# Designing a minibinder for a HyaD/HybD endopeptidase

The target is a HyaD/HybD family hydrogenase maturation endopeptidase from Chloroflexota.

Target sequence: MTLETQKCCTLGNILVLGLGNILLQDEGVGVRVVEMLQAEYEFPSDVVIVDGGTLGLELLAYVENAERVVIVDAVEMNRTPGALVRLENSAIPAFITQKLSPHQVGLQDMLALAQLRGQMPRQVVLWGIQGASFDVSLELSPVIAAQVPVLAENVLQELSQWNVAVERIVQSCDSAIVR

Starting binder: MSKHERIRRAALRVAKRALKKKGEYERFKKRHSDEDLYQYAYAQFRRDPEFYEEFKRILEEEEAR

In silico complex, binder last:
Amino acid sequence: MTLETQKCCTLGNILVLGLGNILLQDEGVGVRVVEMLQAEYEFPSDVVIVDGGTLGLELLAYVENAERVVIVDAVEMNRTPGALVRLENSAIPAFITQKLSPHQVGLQDMLALAQLRGQMPRQVVLWGIQGASFDVSLELSPVIAAQVPVLAENVLQELSQWNVAVERIVQSCDSAIVR
Amino acid sequence: MSKHERIRRAALRVAKRALKKKGEYERFKKRHSDEDLYQYAYAQFRRDPEFYEEFKRILEEEEAR
Repeated sequence: MTLETQKCCTLGNILVLGLGNILLQDEGVGVRVVEMLQAEYEFPSDVVIVDGGTLGLELLAYVENAERVVIVDAVEMNRTPGALVRLENSAIPAFITQKLSPHQVGLQDMLALAQLRGQMPRQVVLWGIQGASFDVSLELSPVIAAQVPVLAENVLQELSQWNVAVERIVQSCDSAIVR
Repeated sequence: MSKHERIRRAALRVAKRALKKKGEYERFKKRHSDEDLYQYAYAQFRRDPEFYEEFKRILEEEEAR
């Protein structure tokens, strides 16, 4: 295991970014969605799928190099657990400012810096989900776990709108972990 | 102390213990921040069940005190 793995960025024109703290149950849903996407699909080389975890400014190079970005994360919006929201561009900072988790402060700062530097992507989409439970656990609540495939499909639909051809991987169970 | 702060603290402690067992903590500390230490821990949780179980034990011990 190396701490320096995060330093070697693979950059691409299209970024799929999963965010959240995997130690806090449903807060980790964004990471779980990108893990599913990476395990079940093959993407063209200009699509970069990133487990962003709780990183903030460390993601700047990924975002500034991309023309289009889709982010998946849990958001607080006082709705029924599992409810989804789609936010685009300037609506994202405005929305998350109301109820910030620690990693979303980092996301907000990173997007603000990209904007200041004139390097914002042409389009940034956030697919958010209202979490049900935030206990210490690596396991999503049942309600949120059921929504992971729905979020993954929403991400795939965004990619389709961007003319990205994505293919489902034909059977490779527990050995689907790829560097 | 908030839940996020307790989790972060326990994560730093388990990472510190793991690096000390390897004899690497003092060298790590000279070159890296606490944020780097946290990210080291974060990378282990889904990959190393024993690392995660130690994290949980530390967290529970602090609460049982």

All structures and binding effects here are computed predictions, not laboratory measurements.

## Round 1

Q: Binder F45, in helix 3, rests against target L23. What does F45E do?

A: It is predicted to be strongly deleterious. No reliable binding pose emerges, probably because a charged carboxylate suits this greasy contact poorly.

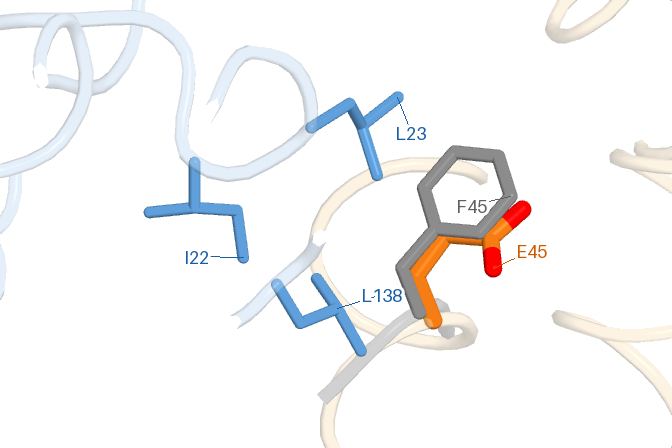
F45E near target I22, L23 and L138, with the old side chain gray, the new one orange and target residues blue. These views use one predicted model apiece and draw its polar contacts as dashes; a bond that most other predictions lack is treated as absent in the text.

## Round 2

Q: Binder R46, in helix 3, touches target I22, L138 and the like-charged R32, and forms a salt bridge with target E35. How does R46K fare?

A: The mutation is predicted to be beneficial and becomes the current lead. Lysine keeps I22 and E35, adds a salt bridge to target D51, and leaves R32 and L138. It likely reaches the acids with less repulsion.

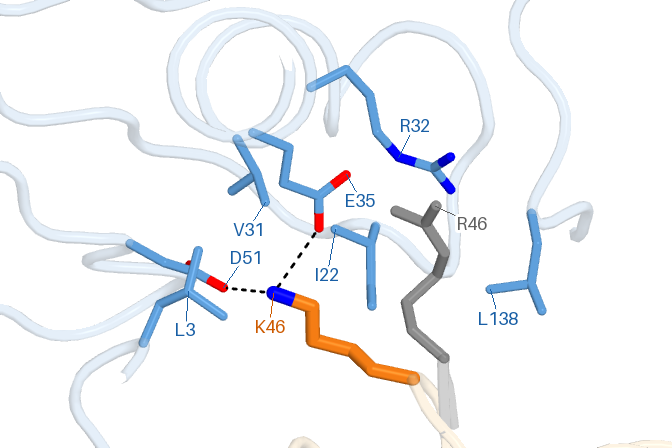
R46K with target I22, R32, E35 and D51.

## Round 3

Q: What if F45A removes the binder ring that covers target L23?

A: A strongly deleterious effect is predicted. Alanine only grazes target L23 and L138, and binder Y42 loses target D51. Hydrogen bonds appear elsewhere, but apparently cannot replace the hydrophobic cover.

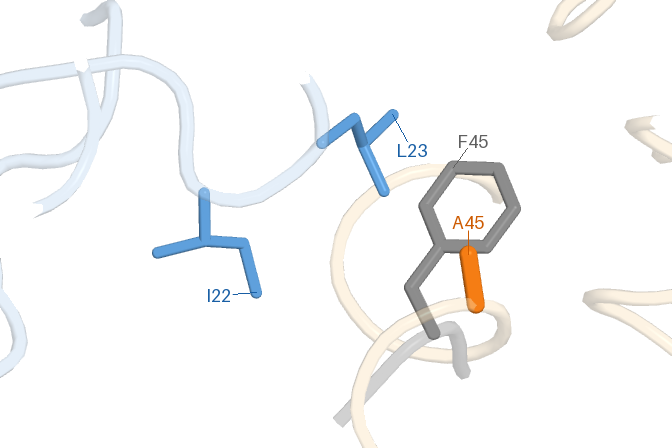
F45A beside target I22 and L23.

## Round 4

Q: Binder Y38, in helix 3, brushes target N21, L23 and T54. What follows from Y38F?

A: This is predicted to be deleterious. Only the light T54 contact remains, suggesting that the hydroxyl helps seat the ring by this partly polar loop.

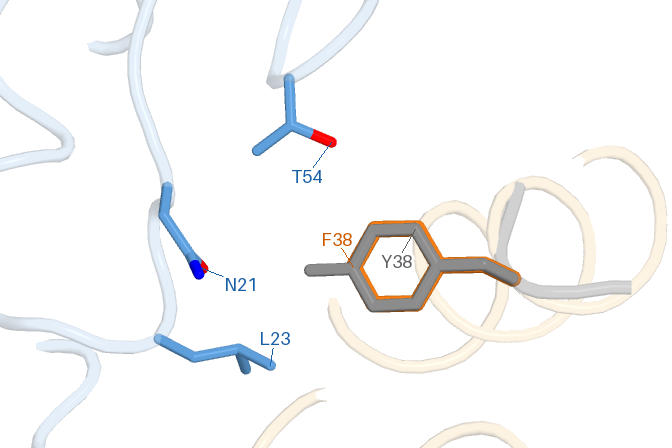
Y38F with target N21, L23 and T54.

## Round 5

Q: Binder I7, in helix 1, meets target L23, L24 and V136. How does I7V compare?

A: Valine is predicted to be beneficial and joins K46 in the current lead. It retains only L23. Lost contacts do not explain a gain, though a smaller side chain may fit more comfortably.

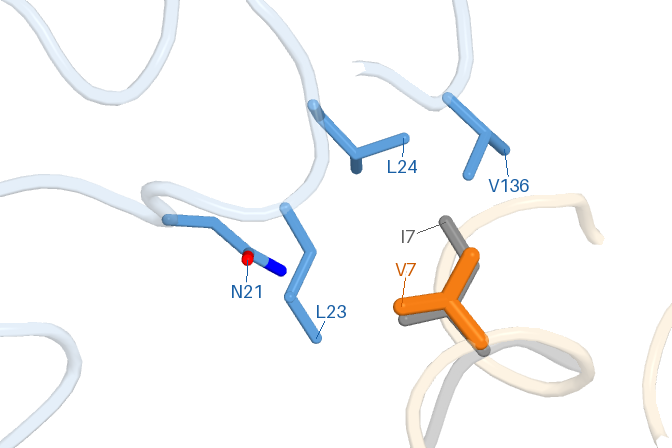
I7V among target L23, L24 and V136.

## Round 6

Q: Binder K46 pairs with target E35 and D51, while binder Y52, in helix 4, lies against target L23 and L138. What about K46V+Y52S?

A: The pair is predicted to be strongly deleterious, leaving no dependable pose. It removes both a positive charge and an aromatic surface, and their effects cannot be separated.

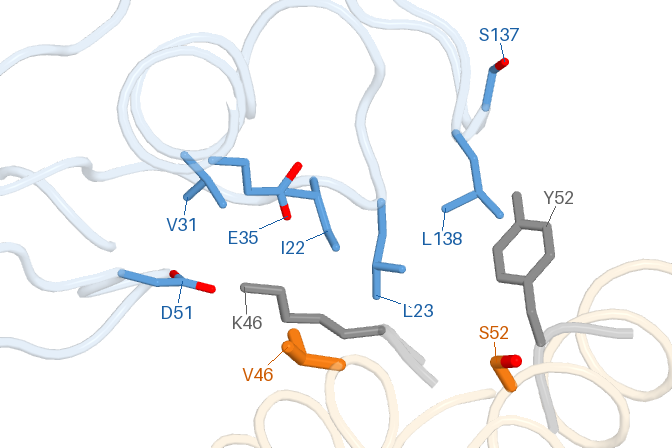
K46V+Y52S with target L23, E35, D51 and L138.

## Round 7

Q: F45M puts a flexible hydrophobic chain where the binder's ring meets target L23. What happens?

A: The predicted effect is strongly deleterious. Methionine still reaches L23, but binder F55 loses that contact and binder Y42 loses target D51. The rigid ring may organize its neighbors.

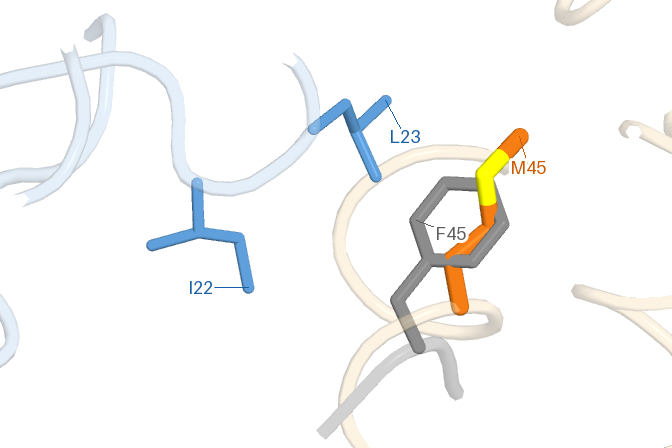
F45M next to target I22 and L23.

## Round 8

Q: In the current lead, binder Y40 in helix 3 has no persistent target contact, and F45 covers target L23. How does Y40I+F45L do?

A: Together they are predicted to be strongly deleterious. The binder shifts, with I40 meeting target L3 and T5 and L45 still on L23. Binder Y52 loses L23, and Y42 loses target D51. Either mutation could be responsible.

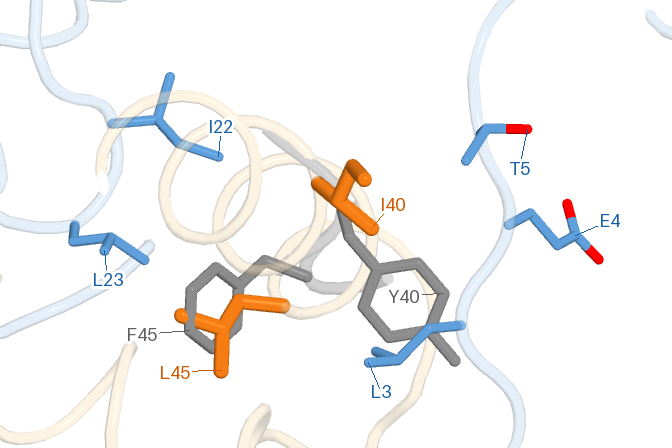
Y40I+F45L with target L3, T5 and L23.

## Round 9

Q: Y38T replaces the binder tyrosine that skims target N21, L23 and T54. What is the effect?

A: Threonine is predicted to be deleterious. It only grazes T54, and binder Y42 loses target D51. Since phenylalanine also falls short, this site may need both the ring's reach and its hydroxyl.

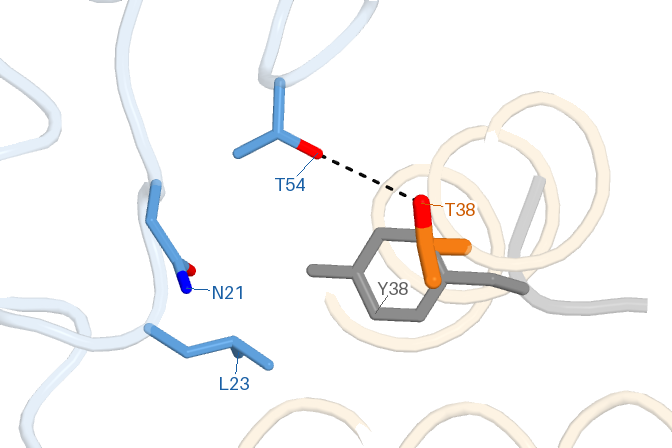
Y38T beside target N21, L23 and T54.

## Round 10

Q: Binder Y42, in helix 3, touches target I22, G53 and D51, hydrogen bonding to the last. What does Y42E bring?

A: The prediction is strongly deleterious. Glutamate keeps only I22, and its negative charge is probably unwelcome near D51.

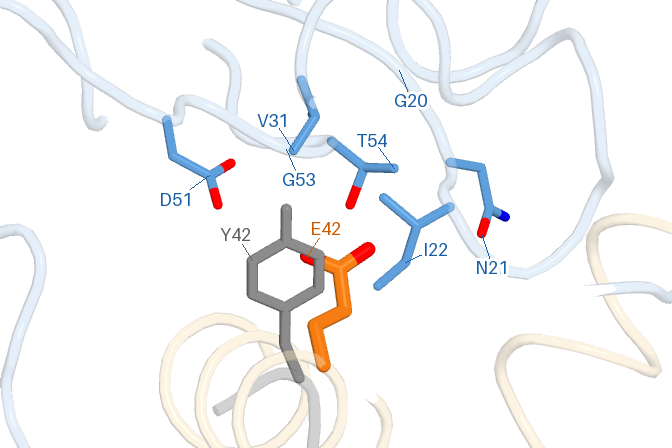
Y42E with target I22, D51 and G53.

## Round 11

Q: How does F45N change the binder's hold on target L23?

A: It is predicted to be strongly deleterious. Asparagine touches L23, but binder Y52 no longer does, and Y42 loses target D51. A small amide seems a poor substitute for a broad nonpolar ring.

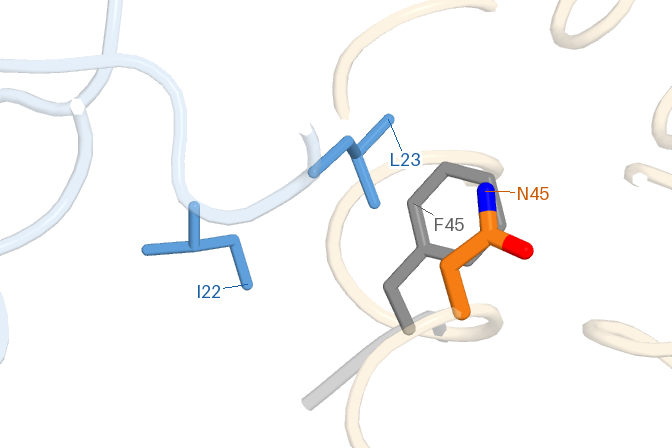
F45N near target I22 and L23.

## Round 12

Q: Binder D36, in helix 3, has no lasting target contact. What comes of D36E?

A: The mutation is predicted to be neutral and is not kept. Glutamate preserves the charge and likewise finds no steady partner.

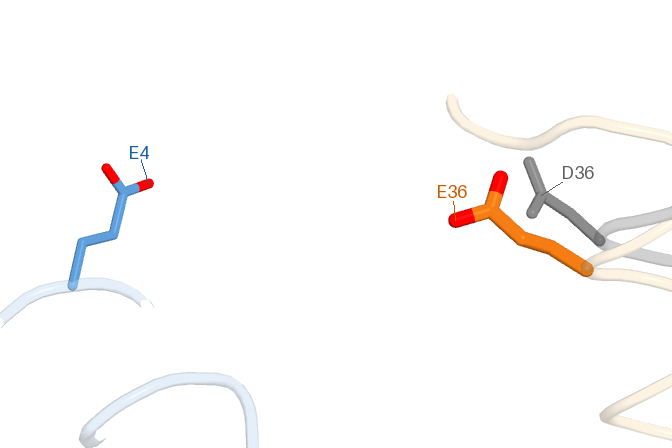
D36E with target E4.

## Round 13

Q: Binder K3, in helix 1, leans on target L24 and hydrogen bonds to the backbone of target F134. What about K3N?

A: A deleterious effect is predicted. Asparagine only brushes both residues and loses the hydrogen bond, probably because it lacks lysine's reach.

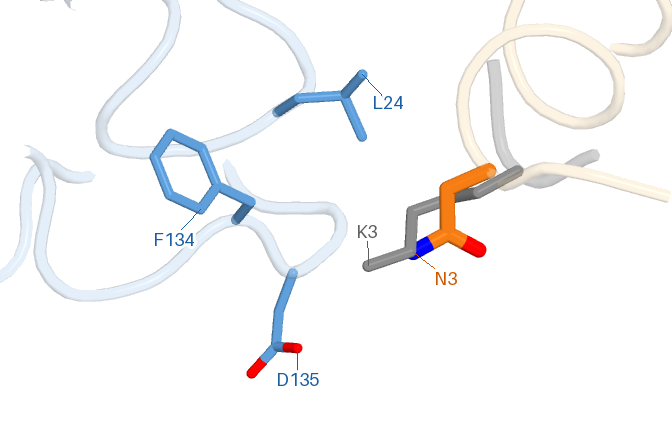
K3N with target L24 and F134.

## Round 14

Q: Binder Y40 has no steady partner on the target. What does Y40L do alone?

A: Leucine is predicted to be strongly deleterious. It finds no partner either, yet the pose moves and binder Y42 loses its packing against target D51. Direct contacts do not explain this, but tyrosine may support the binder's own helix arrangement.

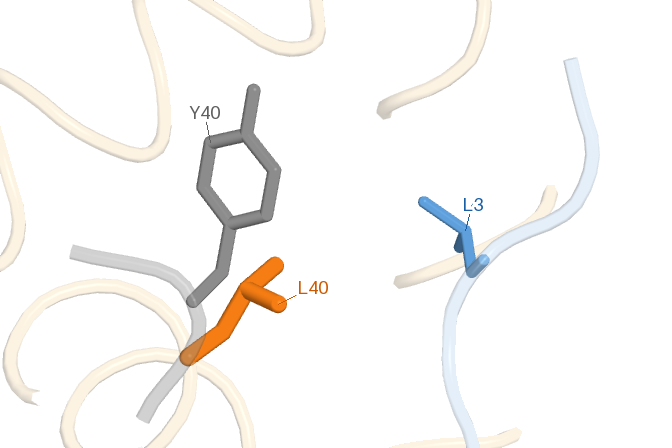
Y40L with target L3.

## Round 15

Q: Y40H puts a smaller polar ring in place of that unpartnered binder tyrosine. How does it fare?

A: It is predicted to be deleterious, though less so than leucine. Histidine gains a contact with target M1, but may only partly fill tyrosine's structural role.

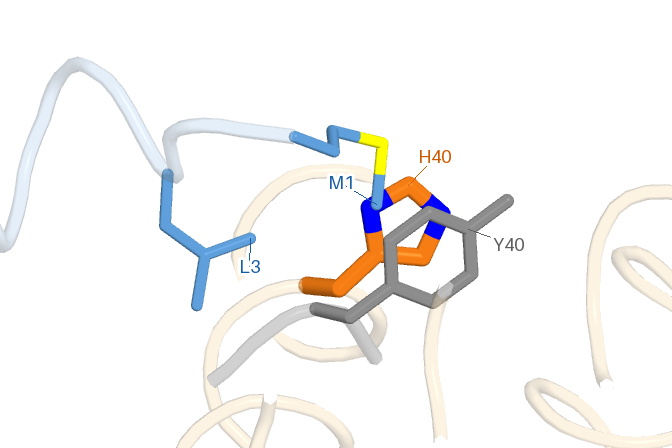
Y40H with target M1 and L3.

## Round 16

Q: Binder H32 sits in a loop without sustained target contact. What does H32N change?

A: The predicted effect is neutral, so the current lead stands. Asparagine also stays clear of the target, which likely explains the tolerance.

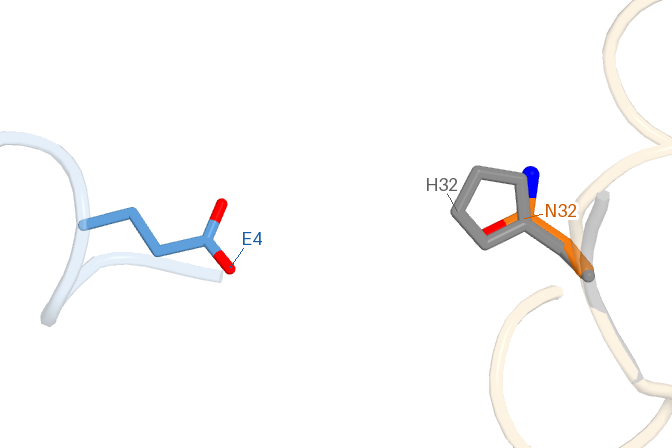
H32N with target E4.

## Round 17

Q: Binder Y42 touches target I22 and G53 and hydrogen bonds to target D51, while binder K56, in helix 4, has no steady contact. What does Y42Q+K56L do?

A: The pair is predicted to be beneficial, and both enter the current lead. In a shifted pose, Q42 meets target I22 and L23 and hydrogen bonds to T54, while L56 grazes V136. Binder S33 and Y38 gain hydrogen bonds to target E58 and N21, respectively, and binder E35 no longer faces repulsion from E58. An uncharged amide may suit this spot where glutamate does not, but neither mutation can be credited alone.

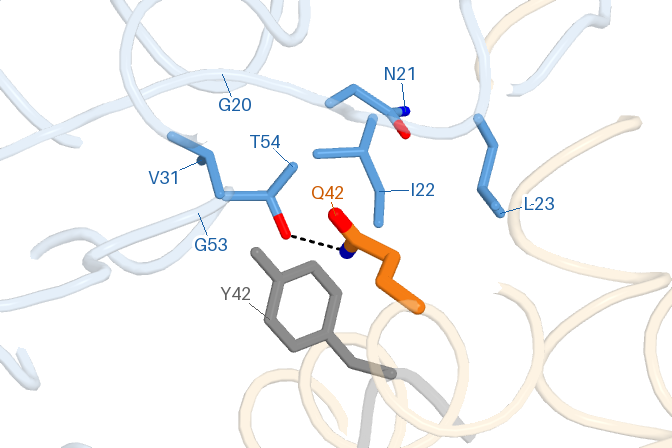
Y42Q with target I22, L23 and T54.

## Round 18

Q: Binder V7 rests on target L23, and binder E24, in helix 2, has no stable contact. How does V7L+E24D compare?

A: This combination is predicted to be strongly deleterious and is dropped. L7 trades L23 for target L24 and V136, while D24 grazes target M1. Binder S33 loses its hydrogen bond to target E58, Q39 loses its bonds to target D51, and binder E35 again sits near the like-charged E58. Leucine may crowd the interface, though D24 could also contribute.

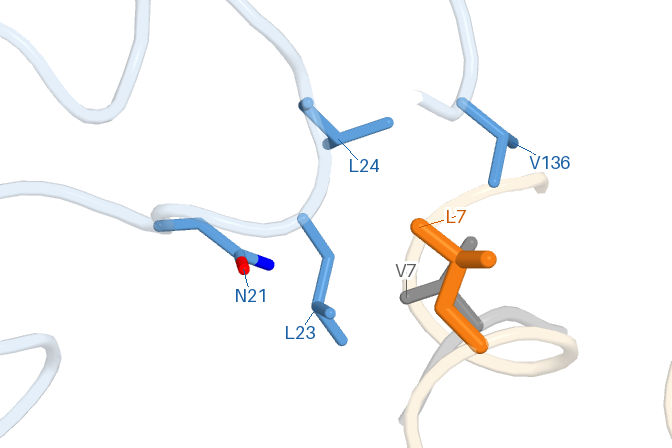
V7L among target L23, L24 and V136.

## What this target wants

The best design comes from round 17 and carries I7V+Y42Q+R46K+K56L. It has a confidently modelled interface and is predicted to be a large improvement on the start.

Final binder: MSKHERVRRAALRVAKRALKKKGEYERFKKRHSDEDLYQYAQAQFKRDPEFYEEFLRILEEEEAR

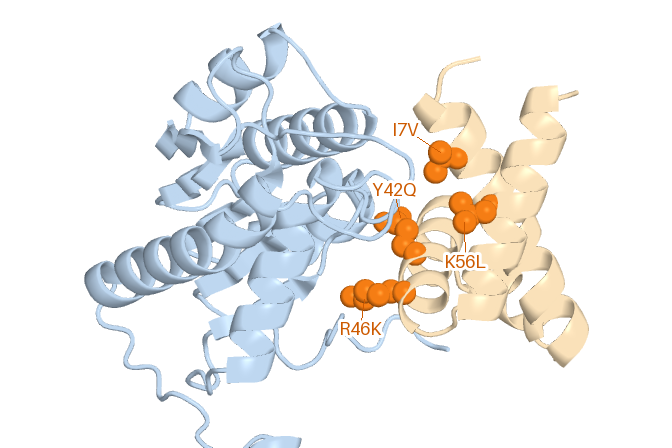
The final complex, with the target pale blue, the binder pale orange and the side chains that differ from the start as orange spheres.

The predictions favor hydrophobic cover over target L23, V136 and L138, supplied by binder V7, F45, Y52, F55 and L59. Phenylalanine at 45 outperforms every replacement tried, and compact valine is preferred at 7.

Around this core, they favor polar side chains with suitable reach. Binder K3 hydrogen bonds to the target F134 backbone, H4 to E27, S33 to E58, Y38 to N21, and Q39 to D51 and T54. Binder Q42, favored together with L56, also bonds to target T54, while K46 supplies a positive charge for target E35.

The predictions argue against glutamate at binder 42 or 45, shortening K3, and replacing Y38 or Y40, even though Y40 makes no steady target contact. K46V+Y52S and V7L+E24D are disfavored as pairs, whereas the conservative changes at binder 32 and 36 make little predicted difference.